Mutational analysis of a minibinder against the arginine repressor

The target was the arginine repressor.

Target sequence: MRKADRHLLIKQIIEEFPIRTQEDLLTRLGDYQVTATQATISRDIRDLKIVKVPDADGLPRFVLFHGEDDDETKNEEEQRLIRMIEEIVLKVERVHFLTIIGTLPDNAHLFASILDDIKPPHMLSTIAGFDTVIVLSESEEDAKKIELYFKEHLLH

Starting binder sequence: GSPEARREYYSFKRFYYRVARPLLSEAVRLVREGAGNARERVLPLARENRALREPLARYRRPALAN

Computed backbone of the complex, before any changes:
Amino acid sequence: MRKADRHLLIKQIIEEFPIRTQEDLLTRLGDYQVTATQATISRDIRDLKIVKVPDADGLPRFVLFHGEDDDETKNEEEQRLIRMIEEIVLKVERVHFLTIIGTLPDNAHLFASILDDIKPPHMLSTIAGFDTVIVLSESEEDAKKIELYFKEHLLH
Amino acid sequence: GSPEARREYYSFKRFYYRVARPLLSEAVRLVREGAGNARERVLPLARENRALREPLARYRRPALAN
């Protein structure tokens, strides 16, 4: 099976079922007669920007952060980024050219890695801890744009 | 996913957080103090933190070494 076909199937599975581990995903792929090594599936998860997010029950679930295929994929990627901000970002502040983002515990490094992969406009790099991500911008003006974007999605 | 791999993962995660905290603190301090070269001094801290995240991702992935 080609990589692109496997990726499409992975996207379908995690949207349709509450997949919580890589082993769950491998089991479901086996139902479609698809076999892959766990190393392959780990790379697929990274390549597809799949993340763990608490569902309504508070249990972590794999969800797509963004797809790779077309202009609808870019819109879906942004909508998923917005949902991730709403679900795990608790506060945003700025100090000159740094945007300081408070997150749910143990989610900061995942969020930073996704930001690094997407490379949203006005961002140079990130620093992540346990519950804090710092976004570095080239200028204070760029950081203000990032700050505003995240703040617009915090309070609803 | 062996029990041994899970223990290594959590041990490395604790190490990561211990190292990451001072990197975050230093980045904020440099910028709040208004150092003229603050961005140039923060970039290496960000690079160091990203390098630490790479092994962390590998431990997470795991695990499924069975």

All structures and binding effects described here were computed predictions, not measurements.

Trial 1. The mutation p.Val42Glu replaced a valine in the binder's second helix that rested against the target's Leu136. One would expect this variant to bind far more weakly than the starting design, which remained the current lead. No reliable pose emerged, plausibly because a charged carboxylate was costly to bury against a hydrophobic strand residue.

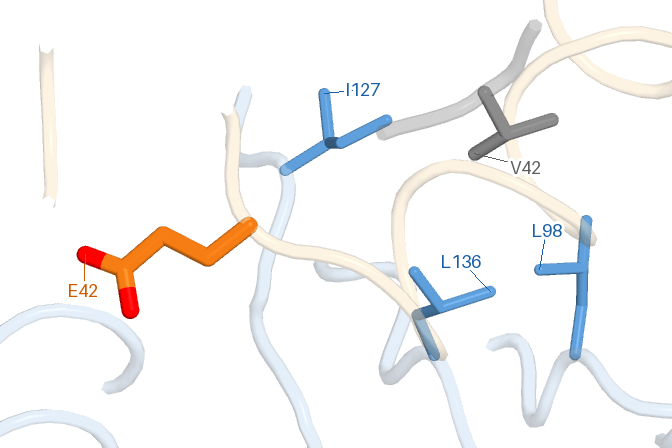
The p.Val42Glu variant is laid onto the earlier pose near target Leu98, Ile127 and Leu136, with the old side chain gray, the new one orange and target residues blue. Only one of the repeated predictions is pictured each time, with dashes for its possible hydrogen bonds; the text follows the consensus of the predictions, so the two can differ.

Trial 2. In the binder's first helix, p.Tyr17Ser removed a ring that hydrogen-bonded to target Asp106 and His109 and lay against His109, Gly129 and Phe130. The resulting complex was predicted to be looser, and the mutation was dropped. Serine reached only Phe130 and was probably too small to cover this loop as a ring could.

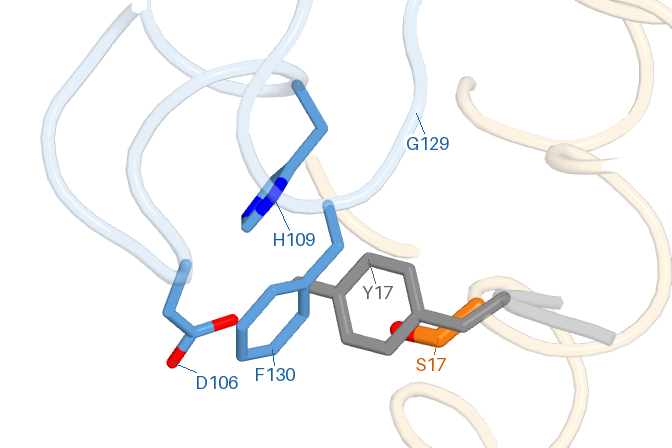
The p.Tyr17Ser site is shown with target Asp106, His109, Gly129 and Phe130.

Trial 3. The mutations p.Tyr17His/p.Arg61Gln/p.Pro62Ala changed the same tyrosine, a second-helix arginine that contacted target Ser42, and a proline with no steady partner. The predicted effect on binding was a large improvement, and this variant became the current lead. His17 retained the Asp106 hydrogen bond and Phe130 contact, while neither Gln61 nor Ala62 engaged the target consistently. The contacts did not explain the gain, although replacing proline may have steadied the helix.

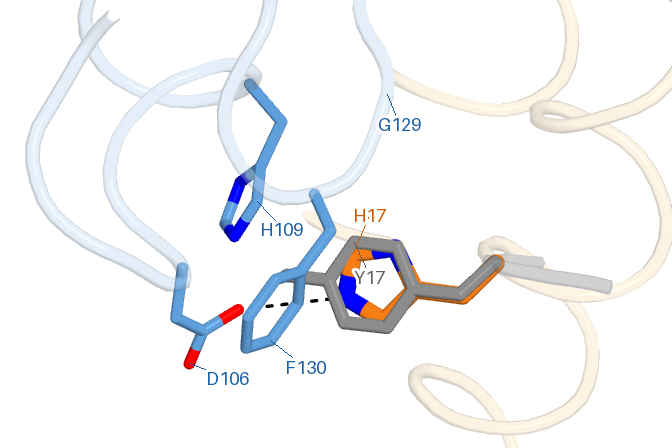
The p.Tyr17His site is shown with target Asp106, His109, Gly129 and Phe130.

Trial 4. The mutation p.Tyr16Leu replaced a first-helix tyrosine that touched target His109 and hydrogen-bonded to the Ala128 backbone. It pushed predicted binding sharply downward and was discarded. Leucine still met His109 but had no hydroxyl to offer Ala128, suggesting that this hydrogen bond helped to seat the helix.

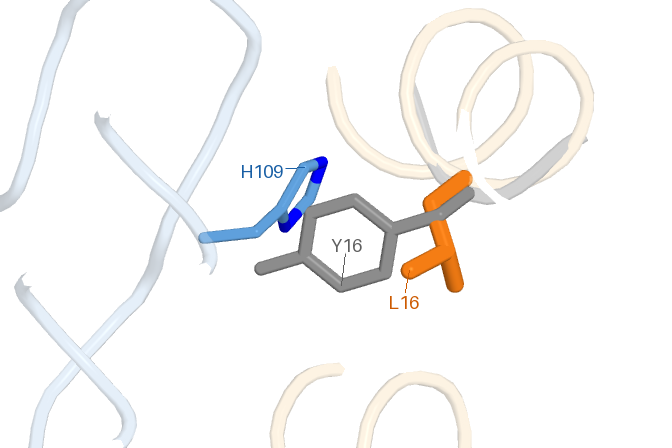
The p.Tyr16Leu site is shown beside target His109, with the old binder laid onto the new pose.

Trial 5. In p.Leu24Phe/p.Arg50Gln/p.Arg53Asn, the binder gave up a first-helix leucine lying against target Ile127, Thr132 and Ile134, and two second-helix arginines that formed salt bridges with Asp116. Arg53 had also hydrogen-bonded to Thr126. Modelled affinity fell steeply, and the variant, which had no dependable pose, was set aside. Crowding by phenylalanine or the loss of both charges near Asp116 could have been responsible.

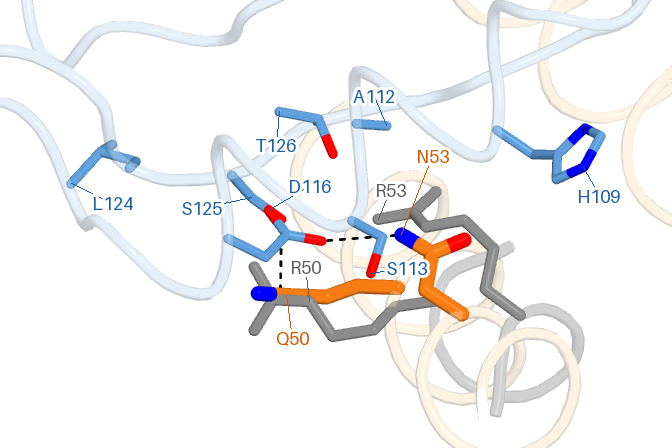
The p.Arg50Gln/p.Arg53Asn sites are shown with target residues including His109, Ala112, Asp116 and Thr126.

Trial 6. The mutation p.Lys13Arg exchanged a first-helix lysine that formed a salt bridge with target Asp106. It was predicted to be equivalent to the current lead, so lysine stayed. Arginine made the same bridge, suggesting that either long, positive side chain suited this acidic loop residue.

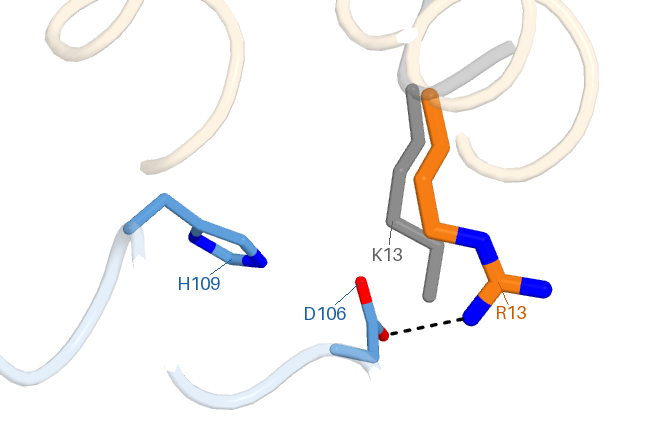
The p.Lys13Arg site is shown with target Asp106 and His109.

Trial 7. The mutation p.Leu24Gln put an amide in place of the leucine beside target Ile127, Thr132 and Ile134. One would expect this variant to bind more tightly, and it became the current lead. Glutamine preserved the contacts with both isoleucines and added hydrogen bonds to the backbone of Ile127 and Thr132. Its length and polar tip probably let it satisfy exposed backbone groups while still covering the hydrophobic surface.

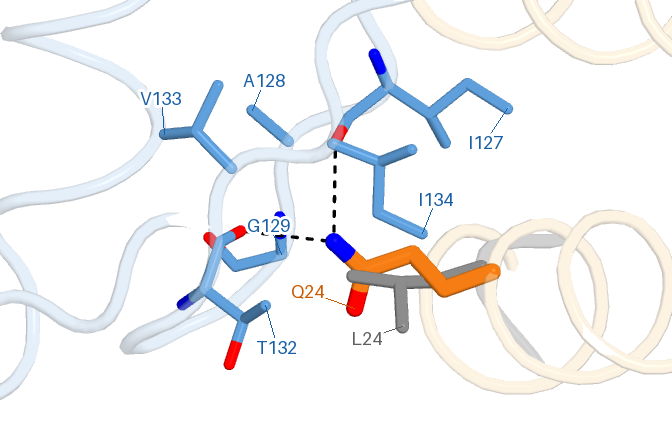
The p.Leu24Gln site is shown with target residues including Ile127, Thr132 and Ile134.

Trial 8. The second-helix mutations p.Ala46Asn/p.Arg50Ile/p.Leu56Met altered residues touching target Ile127, Asp116 and His109, respectively. The modelled complex was much looser, and none was retained. Asn46 gained hydrogen bonds to Ser125 and the Thr126 backbone, Ile50 lost the salt bridge, and Met56 still met His109. A larger residue at position 46 may have fitted poorly against the strand, but no single cause was isolated.

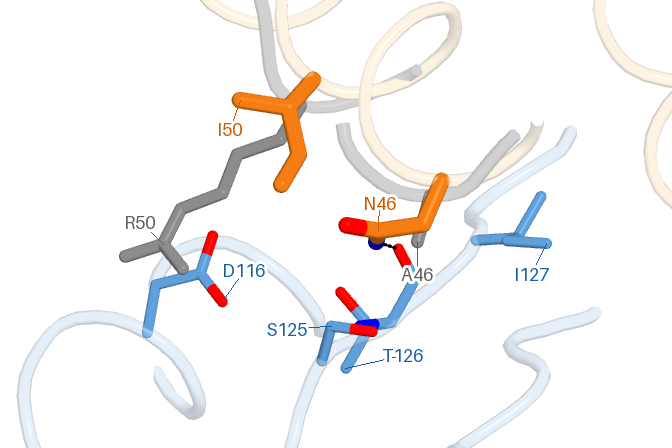
The p.Ala46Asn/p.Arg50Ile sites are shown with target Asp116, Ser125, Thr126 and Ile127.

Trial 9. The mutations p.Lys13Trp/p.Leu43Lys/p.Arg60Leu replaced the lysine paired with target Asp106 and two second-helix residues touching Leu136 and Leu110, respectively. The prediction was a severe impairment, leaving the current lead unchanged. Trp13 hydrogen-bonded to Asp106 and reached Phe130 but could not form a salt bridge, while Lys43 and Leu60 only grazed the target. Weaker charge pairing and poorer hydrophobic coverage may both have contributed.

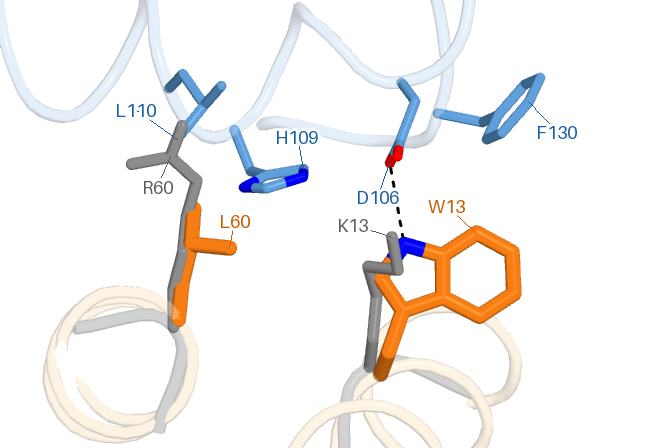
The p.Lys13Trp/p.Arg60Leu sites are shown with target Asp106, His109, Leu110 and Phe130, with the old binder laid onto the new pose.

Trial 10. In p.Lys13Asn/p.His17Val/p.Ala46Phe, the replaced residues had contacted target Asp106, Phe130 and Ile127, respectively. Together the mutations drove predicted binding far downward and were discarded. Asn13 made only a hydrogen bond to Asp106, and Val17 still touched Phe130. Phe46 spread across the target's strands, but the binder's Val42 and Leu43 both lost Leu136, suggesting that the ring propped the helix away.

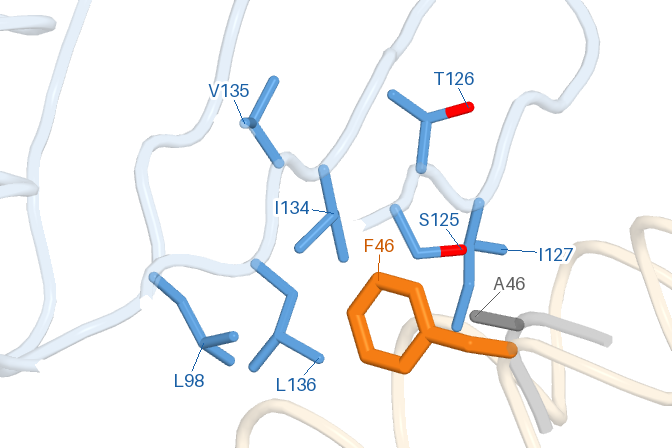
The p.Ala46Phe site is shown with target residues including Leu98, Ile127, Ile134 and Leu136.

Trial 11. The mutation p.Arg39Val shortened a second-helix residue that touched target Phe97 and Glu138 and hydrogen-bonded to the Glu138 backbone. Predicted affinity held steady, and arginine was kept. Valine retained only the Phe97 contact, so the interactions with Glu138 appeared dispensable.

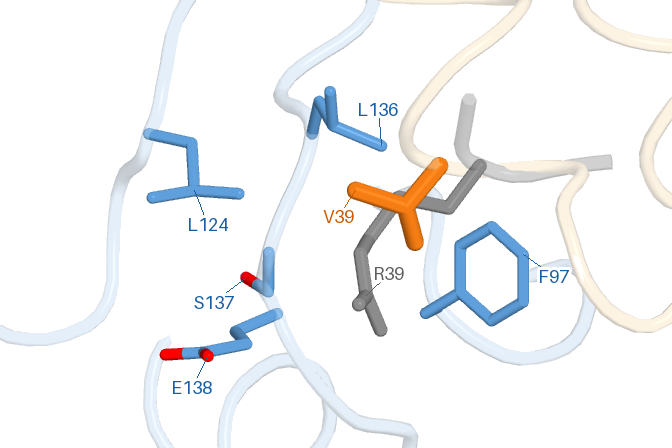
The p.Arg39Val site is shown with target residues including Phe97, Leu136 and Glu138.

Trial 12. The mutations p.Tyr9Leu/p.Val31Met/p.Ala46Gly changed a first-helix tyrosine that grazed target His109, a valine in that helix lying against Val95 through Leu98, and the alanine facing Ile127. The variant was computed to bind far less well and was not adopted. Leu9 reached Asp106 and Phe130, Met31 kept the valine's partners, and Gly46 made only faint contact. The pose shifted, breaking the binder's Lys13 salt bridge and its Tyr16 hydrogen bond to target Ala128, which may explain the decline.

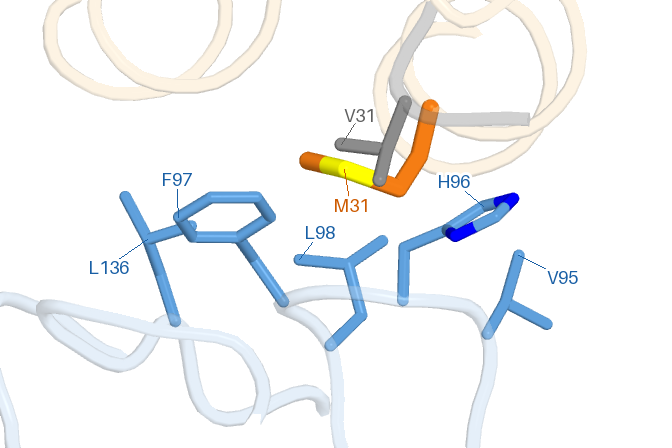
The p.Val31Met site is shown with target Val95 through Leu98 and Leu136, with the old binder laid onto the new pose.

Trial 13. The first-helix mutations p.His17Tyr/p.Ala20Ser/p.Val31Leu replaced the histidine on target Phe130, an alanine close to Ala128 and Gly129, and the valine beside Val95 through Leu98. One would expect weaker binding than with the current lead, which was retained. Tyr17 hydrogen-bonded to Asp106 and regained His109 and Gly129, while Ser20 and Leu31 kept their predecessors' neighbours. These contacts did not account for the loss.

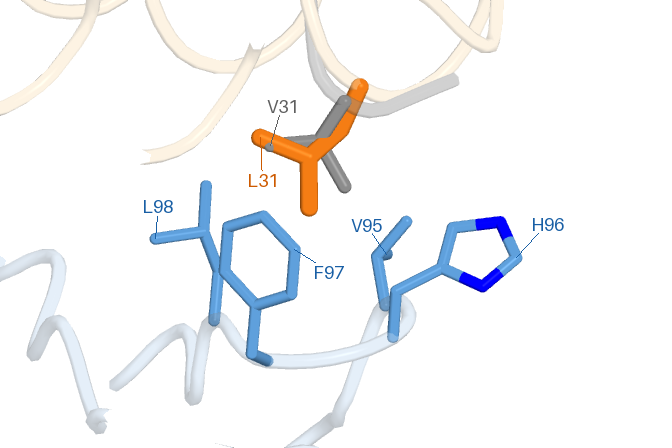
The p.Val31Leu site is shown with target Val95, His96, Phe97 and Leu98.

Trial 14. Here p.His17Tyr alone replaced the histidine resting on target Phe130. The modelled complex was about as tight as before, and histidine stayed. Tyrosine recovered its hydrogen bonds to Asp106 and His109 without evident benefit, so either ring seemed sufficient. By inference, the preceding loss arose at binder position 20 or 31, and the gain in trial 3 owed more to position 61 or 62.

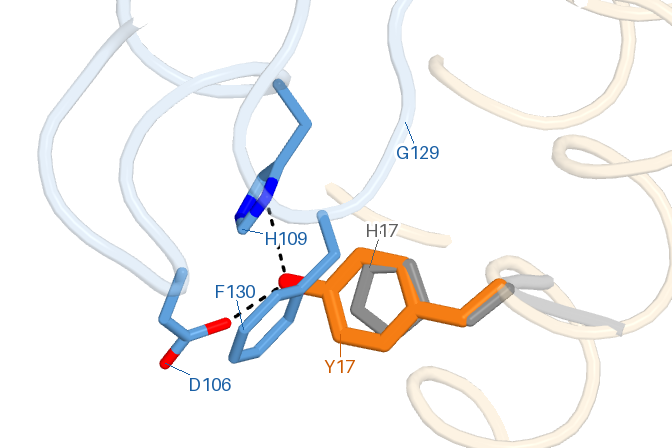
The p.His17Tyr site is shown with target Asp106, His109, Gly129 and Phe130.

Trial 15. The mutation p.Arg50Tyr removed one of the two arginines bridging to target Asp116. Its predicted effect on binding was negligible, and it was not carried forward. Tyrosine still lay against Asp116 without a salt bridge, suggesting that this charge was expendable while the binder's Arg53 remained.

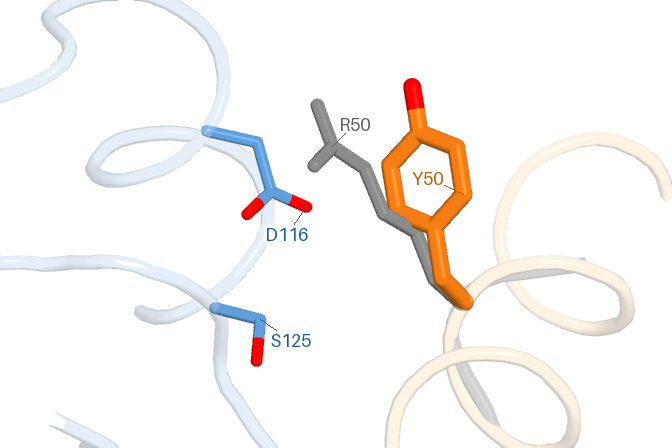
The p.Arg50Tyr site is shown with target Asp116 and Ser125.

Trial 16. The mutations p.Gln24Phe/p.Arg32Gln/p.Leu43Phe replaced the glutamine bonded to the target backbone, a first-helix arginine skimming Val95, and the leucine on Leu136. They moved predicted binding strongly downward and were dropped. Phe24 touched Thr132 and Ile134 but made no hydrogen bonds, Gln32 remained peripheral, and Phe43 met Leu124 and Leu136. The binder's Ala38 also lost target Phe97. The missing hydrogen bonds and added bulk were plausible causes.

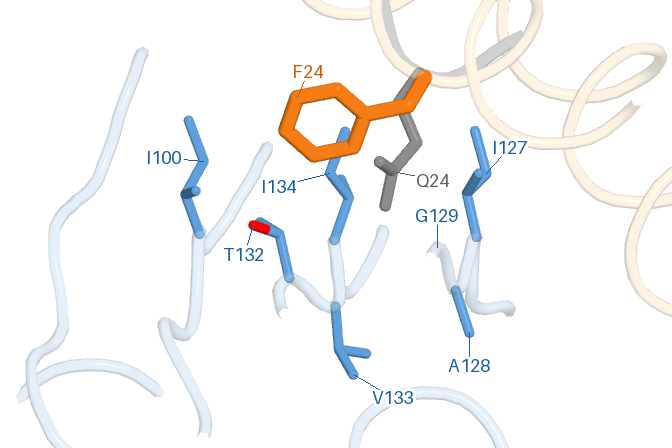
The p.Gln24Phe site is shown with target residues including Ile127, Thr132 and Ile134.

Trial 17. In p.Lys13Met/p.Arg50Met/p.Arg60Tyr, the binder lost positive residues contacting target Asp106, Asp116 and Leu110, respectively. Computed affinity fell sharply, and the current lead stood. Both methionines merely brushed their aspartates, Tyr60 kept Leu110, and the binder's Tyr16 lost target His109. Since position 50 had tolerated a neutral residue, the broken Asp106 salt bridge was a likelier, though unproven, cause.

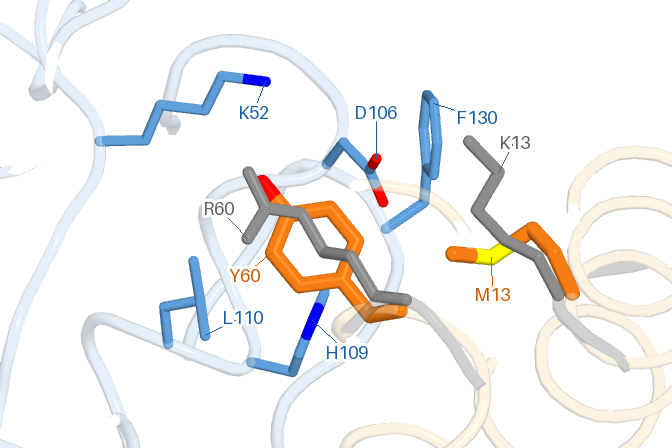
The p.Lys13Met/p.Arg60Tyr sites are shown with target residues including Asp106, His109 and Leu110, with the old binder laid onto the new pose.

Trial 18. The mutations p.Lys13Gln/p.Gln24Ser/p.Arg53Lys changed the lysine paired with target Asp106, the backbone-bonding glutamine, and the arginine engaging Ala112, Asp116 and Thr126. Predicted binding was far worse, and the variant was discarded. Lys53 reproduced the arginine's contacts, but Gln13 offered Asp106 only a hydrogen bond, and Ser24 seemed too short to bond to the backbone. The binder's Arg50 also lost its salt bridge. These losses may have acted together.

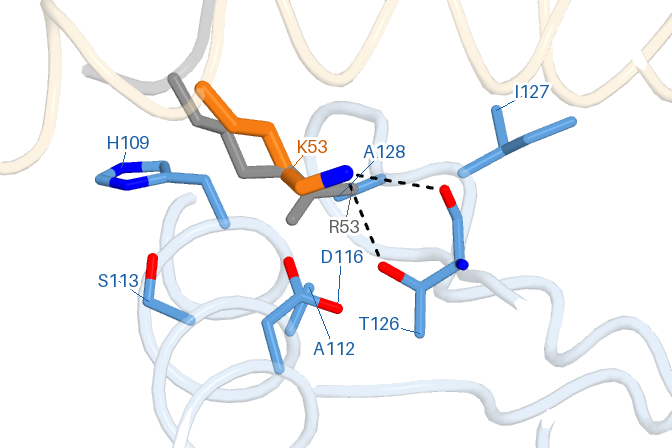
The p.Arg53Lys site is shown with target residues including Ala112, Asp116 and Thr126.

The best design was the variant from trial 7, carrying p.Tyr17His/p.Leu24Gln/p.Arg61Gln/p.Pro62Ala. It had a confidently modelled interface and was predicted to bind far better than the starting design.

Final binder sequence: GSPEARREYYSFKRFYHRVARPLQSEAVRLVREGAGNARERVLPLARENRALREPLARYRQAALAN

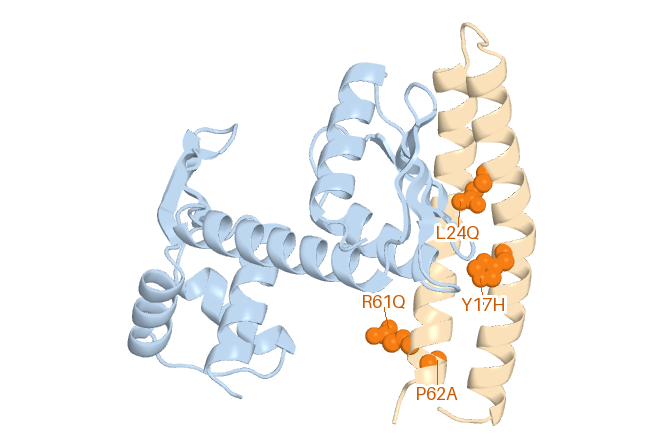
The final complex is shown with the target pale blue, the binder pale orange and the side chains that differ from the start as orange spheres.

Overall, the predictions favored a binder that covered the target's hydrophobic strands with modestly sized side chains and hydrogen-bonded to the nearby backbone. Single mutations supported valine over glutamate at binder position 42 against target Leu136, tyrosine at 16 for the Ala128 backbone, and glutamine at 24 for the backbone of Ile127 and Thr132. They also supported histidine or tyrosine at 17 beside Phe130, and allowed lysine or arginine at 13 opposite Asp106. Binder positions 39 and 50 tolerated valine and tyrosine, respectively.

Combined mutations gave weaker grounds for keeping the binder's Ala20, Val31, Leu43 and Ala46, a positive residue at 53 facing target Asp116, and the Gln61 and Ala62 pair. The predictions argued against charge beside Leu136, serine at 17 and leucine at 16, and more tentatively against neutralizing position 13 or placing phenylalanine at 24, 43 or 46. Additional contacts alone were no assurance of tighter predicted binding.